# Nanobody substitutions against a RelE/ParE family toxin

The target is a type II toxin-antitoxin system RelE/ParE family toxin.

Target sequence: MIQSFGNKETEAVFKRQRTRRFGAFQKPALVKLLMLHAATRIEDLRVPPGNRLEALKGDRAGQYSIRINQQWRICFRFENGDAYDVEISDYH

Starting nanobody sequence: EVQLVESGGGLVQPGRSLTLSCAASGFAASLLVVGWYRQAPGKQRELVAAIMQEEIKLADSVKGRFTISRDNAKNSIYLQMNSLRPEDTALYYCALILFGLREVRDNDGFYWGQGTQVTVSS

Structure prediction before any mutation:
Amino acid sequence: MIQSFGNKETEAVFKRQRTRRFGAFQKPALVKLLMLHAATRIEDLRVPPGNRLEALKGDRAGQYSIRINQQWRICFRFENGDAYDVEISDYH
Amino acid sequence: EVQLVESGGGLVQPGRSLTLSCAASGFAASLLVVGWYRQAPGKQRELVAAIMQEEIKLADSVKGRFTISRDNAKNSIYLQMNSLRPEDTALYYCALILFGLREVRDNDGFYWGQGTQVTVSS
């Protein structure tokens, strides 16, 4: 289950509130957030393959990401079936 | 990239059985609420059945006759329809639902398939 968010705009997407920054992809972002919320093991997020589940490195070591689209991903910590610091993040 | 593709509709006689299939892509059907809706001419889409994880919800009108199941390996959802009646005639839609299973209502699909026609007639 999602237990915390890294910013207010990610939380707003999860609560189905309109956002200015993420509005263009808010619908697919919500699909991915709801999958993260329902997941009980990190392996659950390997499907579909388009998630491109990835363990992050460097400054984000200890985190994972799943892909929303070519520009945006969701970054999070995942521990004992719970997700923390959930954040929609730009790939550049 | 969410897609839902229904199949298995057709013309059947009352009392017969039919199985509808929904192939899902772009999401894991095992993690979200997926369901079947139907729309008869001049009516709103009504919920028939929904599934999330190990829980199901059936409309009262189909309890004891219809069942819903999921095949995680195929990312597919099935509606088994037994003891079909003329009032079951409708366009049947597979839908991804972004509400909780207890909160799902008529016309609540967020993504829809194109539908498959079921006609029950003598």

All structures and binding effects described here are computed predictions, and none has been measured.

## 1. L98M

Problem: The starting nanobody is the first template, meaning the best design so far. Its CDR3 residue L98 packs against target L30 and L34 and makes a backbone hydrogen bond to target R16. Is L98M harmful or helpful?

Solution: Harmful, according to the prediction, so the template stays. The mutant cannot be placed reliably on the target. Flexible methionine may fit this helical surface less snugly than branched leucine.

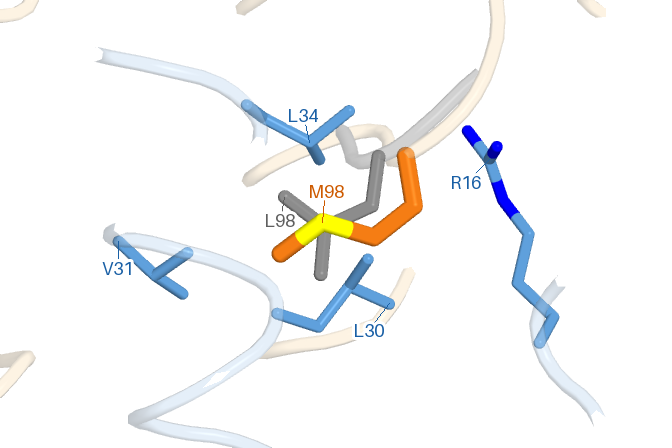
L98M beside target R16, L30, V31 and L34, with the old side chain in gray, the new one in orange and target residues in blue. Throughout, dashed lines are the polar contacts of just the one model drawn; some don't hold up in repeat predictions, and the text doesn't count them.

## 2. L98I

Problem: L98I puts an isomer of leucine at the same CDR3 position, next to target R16, L30 and L34. Would weaker binding be expected than with the template?

Solution: Yes, weaker binding is predicted, and leucine is kept. The modelled arrangement is too uncertain to show new contacts. Isoleucine branches closer to the backbone, which suggests that shape matters here as well as size and hydrophobicity.

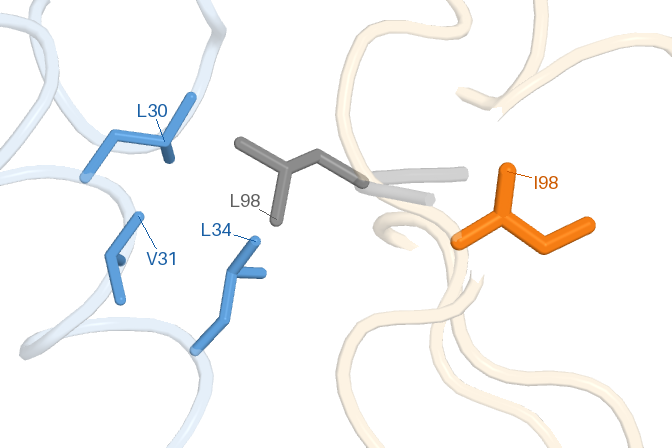
L98I with target L30, V31 and L34.

## 3. Q53K

Problem: Binder Q53, in CDR2, only grazes target A38. Does Q53K enhance predicted binding?

Solution: Yes, it enhances predicted binding, and this mutant becomes the template. K53 rests against target A38 and hydrogen bonds to its backbone. Lysine probably suits the spot because its long hydrocarbon stem can cover the alanine while its amino group reaches a carbonyl oxygen.

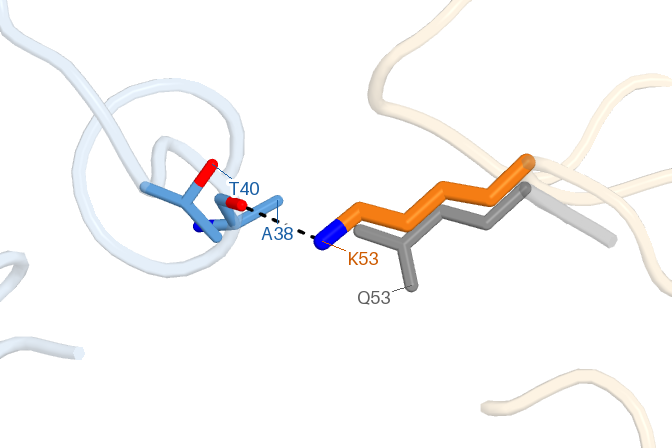
Q53K with target A38 and T40.

## 4. Y111D

Problem: Binder Y111, in CDR3, lies against target K27. After Y111D, is the binder expected to attach better than before?

Solution: No, it is predicted to attach far less well, and tyrosine stays. No dependable binding geometry emerges. Although aspartate could in principle pair with lysine, this position seems to need a broad ring against the hydrocarbon part of target K27.

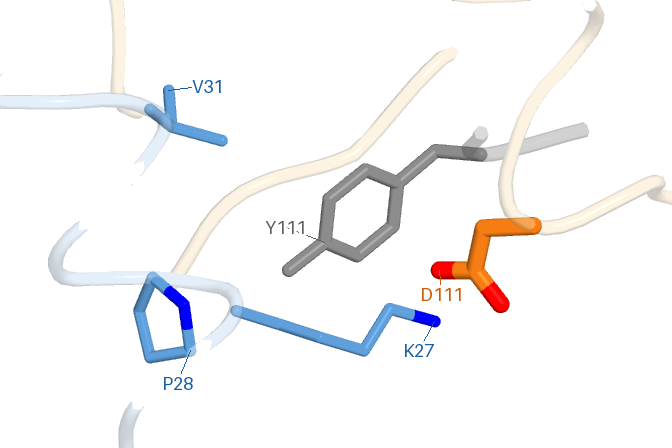
Y111D, laid onto the template's pose, with target K27, P28 and V31.

## 5. K53T

Problem: Binder K53 packs against target A38 and hydrogen bonds to its backbone. Would you expect K53T to destabilise the complex?

Solution: Yes, the complex is expected to be strongly destabilised, so lysine is retained. T53 makes no lasting contact with the target. Threonine can donate a hydrogen bond, but it is probably too short to deliver one from this part of CDR2.

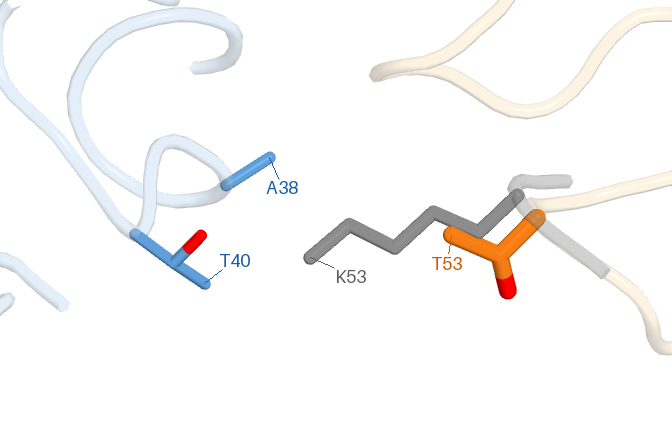
K53T with target A38 and T40.

## 6. F27T

Problem: Binder F27, in CDR1, has only glancing contact with target V31, M35 and P48. Is F27T harmful or helpful?

Solution: Very harmful, the prediction says, and the template is unchanged. The mutant's position on the target is uncertain. Such light contacts hardly explain so large a loss. The ring may instead support the fold of CDR1, as it often does in antibody domains.

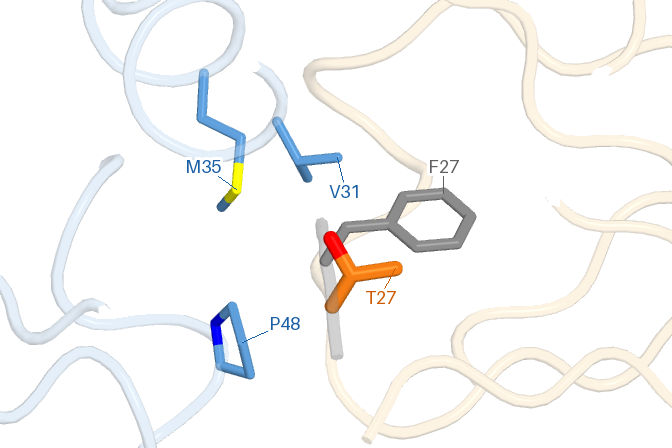
F27T with target V31, M35 and P48.

## 7. F110D

Problem: Binder F110, in CDR3, leans on target K27. Does F110D, which exchanges a ring for a small acid, enhance predicted binding?

Solution: Yes, computed binding improves, and D110 joins K53 in the template. The aspartate still packs against target K27, adds a backbone hydrogen bond to it and forms a salt bridge with target R16. A negative charge plausibly suits these basic neighbours better than a nonpolar ring does.

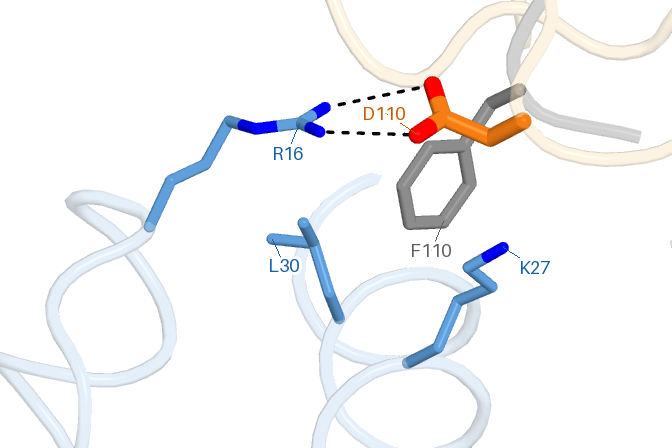
F110D with target R16, K27 and L30.

## 8. A28L

Problem: Binder A28, in CDR1, sits against V47 in a target loop. Can you say whether the binder is expected to attach better after A28L?

Solution: It is predicted to attach much less well, so alanine remains. L28 keeps the contact with target V47 and also reaches target M35. The added bulk may crowd a space that suits a methyl group, so touching more of the target need not mean fitting it better.

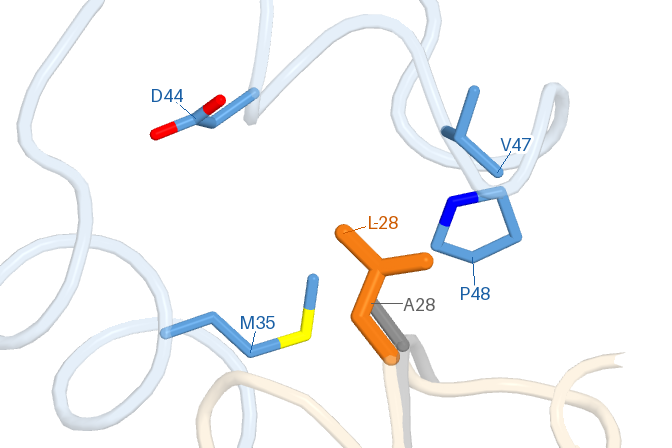
A28L with target M35, D44, V47 and P48.

## 9. G100P

Problem: Binder G100, in CDR3, has no persistent contact with the target. Would you expect G100P to destabilise the complex?

Solution: No, the complex is predicted to be stabilised, and this mutant is the new template. P100 does not engage the target either, so contacts do not explain the gain. Proline restricts the backbone and may hold CDR3 nearer its bound shape.

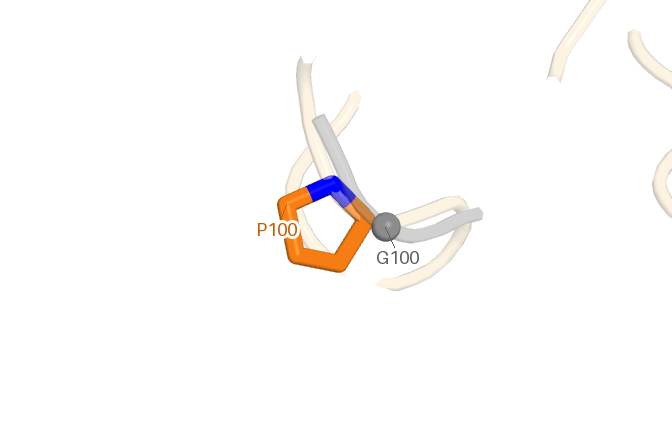
G100P, with no target residue close enough to be drawn.

## 10. L98E

Problem: In the current template, binder L98 packs against target K27, L30, V31 and L34, with a backbone hydrogen bond to target R16. Is L98E harmful or helpful?

Solution: Severely harmful to predicted binding, so leucine stays. E98 preserves the backbone hydrogen bond but packs only against target L30. A carboxylate is probably a poor partner for this largely nonpolar helix face, and costly to remove from water.

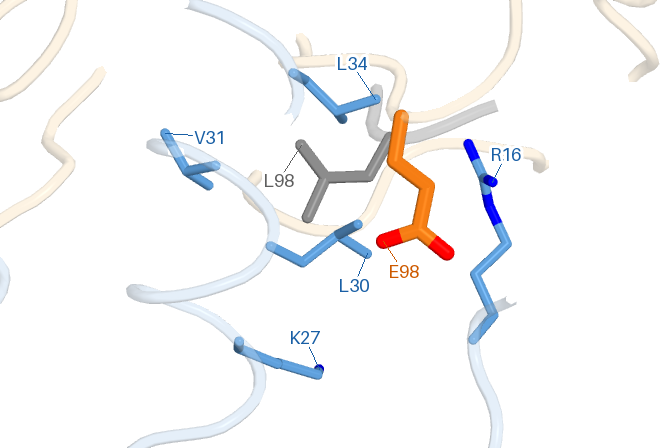
L98E with target R16, K27, L30, V31 and L34.

## 11. L58Y

Problem: Binder L58, in CDR2, does not consistently touch the target. Is the L58Y mutant expected to bind less well than the template?

Solution: No, comparable binding is predicted, and the substitution is not carried forward. Y58 also stays clear of the target, which probably leaves room for its larger ring.

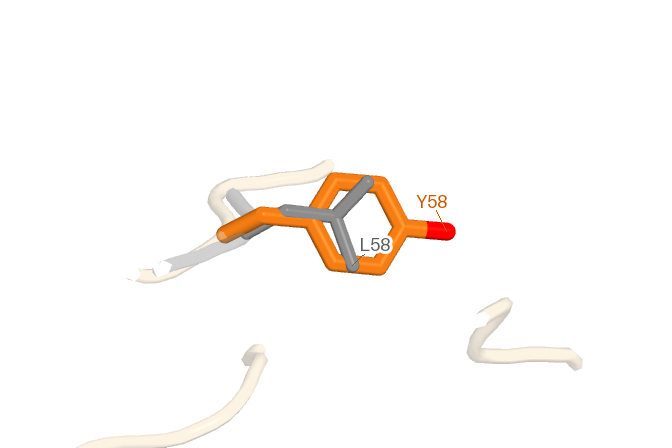
L58Y, with no target residue near enough to appear.

## 12. L32F

Problem: Binder L32, in CDR1, nestles against L34 and M35 on the target helix. Does L32F enhance computed binding?

Solution: No, it sharply reduces predicted binding, and the template keeps leucine. The mutant yields no trustworthy model of the complex. A reasonable inference is that the rigid, wider ring cannot fit where leucine meets the helix, even though both side chains are hydrophobic.

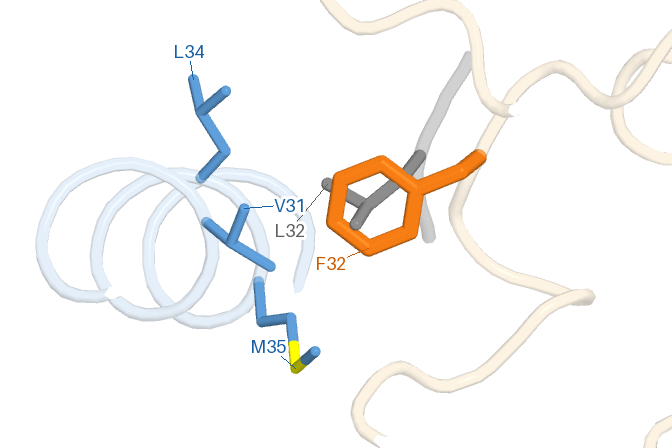
L32F with target V31, L34 and M35.

## 13. L98Y

Problem: Binder L98 covers target K27, L30, V31 and L34 and has a backbone hydrogen bond to target R16. After L98Y, is the binder predicted to attach better?

Solution: No, modelled attachment is far weaker, and the template stands. Y98 packs against target R16, L30 and L34 but loses the hydrogen bond. Elsewhere, binder D110 loses its backbone hydrogen bond to target K27, while binder V2 gains contact with target V31. The bulky ring appears to shift the surrounding interface.

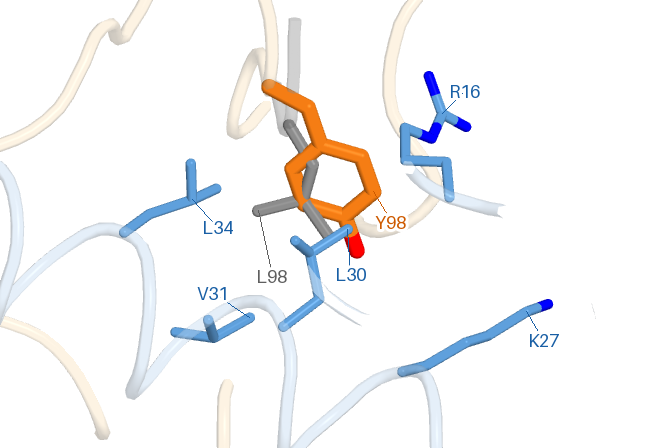
L98Y with target R16, K27, L30, V31 and L34.

## 14. L31F

Problem: Binder L31, in CDR1, rests on target M35 and A38. Would you expect L31F to destabilise the complex?

Solution: Yes, a less stable complex is expected, so leucine is retained. F31 touches target A38 and D44 but no longer M35. The flat ring probably follows this surface less closely than leucine does.

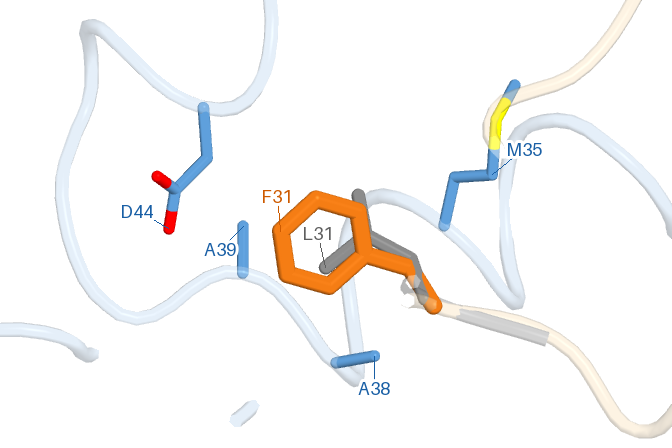
L31F with target M35, A38, A39 and D44.

## 15. M52F

Problem: Binder M52, in CDR2, just brushes target A38. Is M52F harmful or helpful?

Solution: Helpful, by the prediction, and F52 enters the template. The phenylalanine packs against target A38, the residue that binder K53 also engages. Its ring likely fills space that methionine leaves open beside the small alanine.

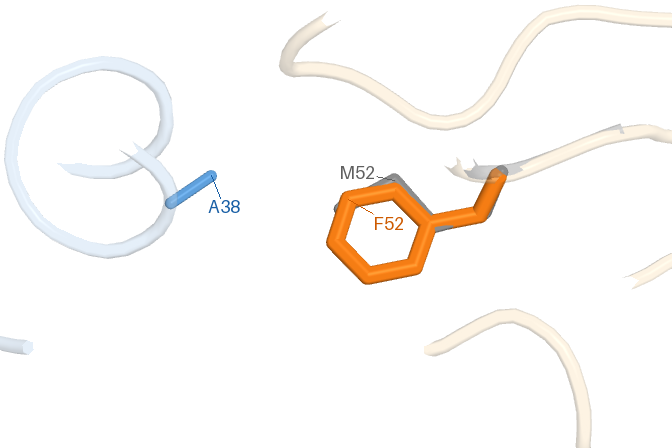
M52F with target A38.

## 16. F99V

Problem: Binder F99, in CDR3, lies against R16 in a target loop. Would weaker binding be expected after F99V?

Solution: No, similar binding is predicted, and the template keeps phenylalanine. V99 still packs against target R16, which suggests that this contact does not depend on an aromatic ring.

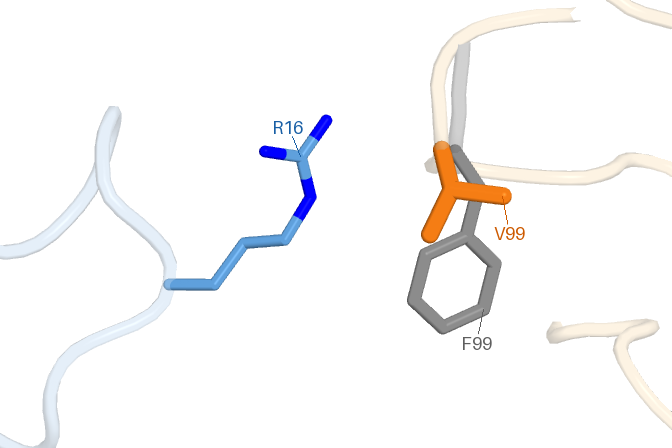
F99V with target R16.

## 17. L31M

Problem: In the current template, binder L31 contacts target M35, A38 and D44. Does L31M enhance predicted binding?

Solution: No, it reduces computed binding, and leucine stays. M31 keeps those partners and adds target A39, but binder D110 stops packing against target K27. As with phenylalanine, a departure from leucine's compact shape may alter how the binder sits on the helix.

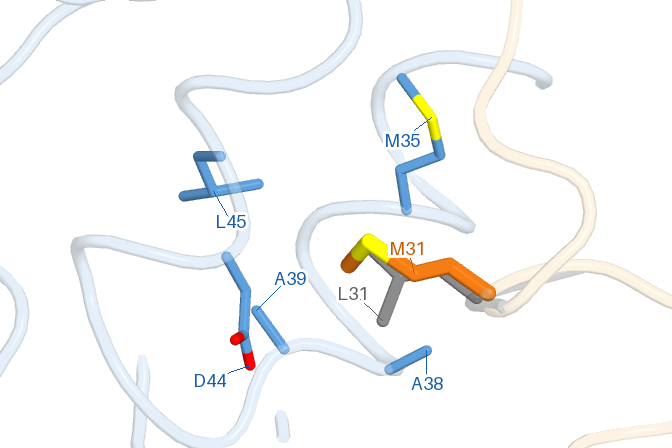
L31M with target M35, A38, A39, D44 and L45.

## 18. E55S

Problem: Binder E55, in CDR2, has no regular partner on the target. Is the binder expected to attach better after E55S?

Solution: No, it is predicted to attach about as before, so the template is unchanged. S55 finds no partner either, and the negative charge at this position seems to matter little.

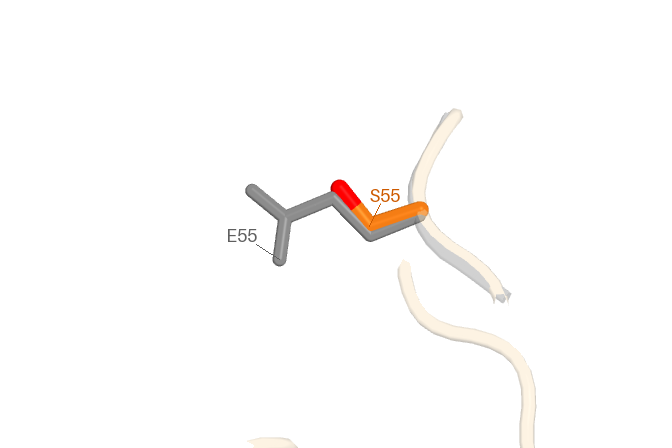
E55S, with no target residue close enough to be shown.

## 19. L101F

Problem: Binder L101, in CDR3, makes no sustained contact with the target. Would you expect L101F to destabilise the complex?

Solution: No, predicted stability stays about the same, and leucine is kept. F101 likewise remains off the interface, so its extra bulk presumably has nothing on the target to fill or disturb.

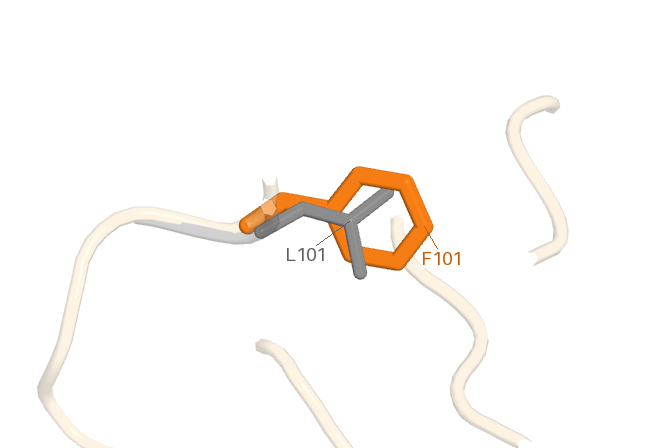
L101F, with no target residue near enough to be drawn.

## The best design

The best design overall carries Q53K, F110D, G100P and M52F. It is predicted to bind far better than the starting nanobody, and its interface is modelled with confidence.

Final sequence: EVQLVESGGGLVQPGRSLTLSCAASGFAASLLVVGWYRQAPGKQRELVAAIFKEEIKLADSVKGRFTISRDNAKNSIYLQMNSLRPEDTALYYCALILFPLREVRDNDGDYWGQGTQVTVSS

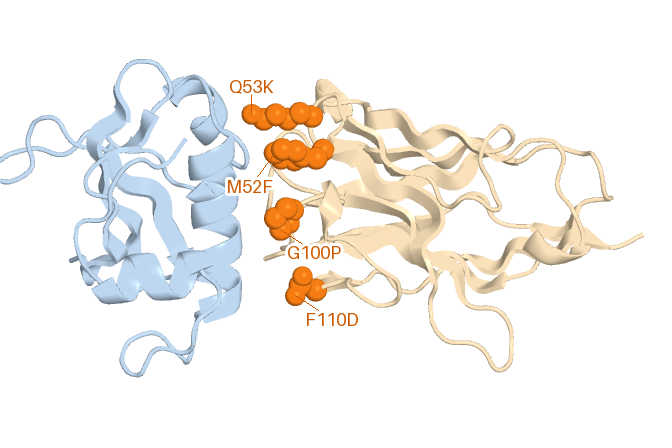
The whole final complex, with the target in pale blue, the binder in pale orange and the side chains that differ from the start as orange spheres.

## What this target wants from a binder

The predictions favor closely fitted nonpolar side chains along the helix face formed by target L30, V31, L34, M35 and A38. Binder L31, L32 and L98 carry this part of the interface, and leucine is predicted to outperform every replacement tried at those positions. Beside them, small A28 suits the contact with target V47.

Around target A38, the predictions favor an aromatic ring at binder position 52 and a long hydrogen bond donor, lysine, at 53. Near target R16 and K27, they favor aspartate at binder position 110 but tyrosine at 111. The salt bridge from D110 to target R16 is not seen in the final model, whereas its packing and backbone hydrogen bond with target K27 persist, so charge may be only part of its advantage.

Binder F27 and P100 are favored despite little or no direct contact, possibly because they shape their loops. The substitutions tried at binder positions 55, 58, 99 and 101 make little predicted difference.

The changes to avoid in the binder, on these predictions, are aromatic rings at 31, 32 or 98, added bulk at 28, acids at 98 or 111, and threonine at 27 or 53. Even conservative exchanges, such as methionine at 31 or 98 and isoleucine at 98, are expected to weaken binding.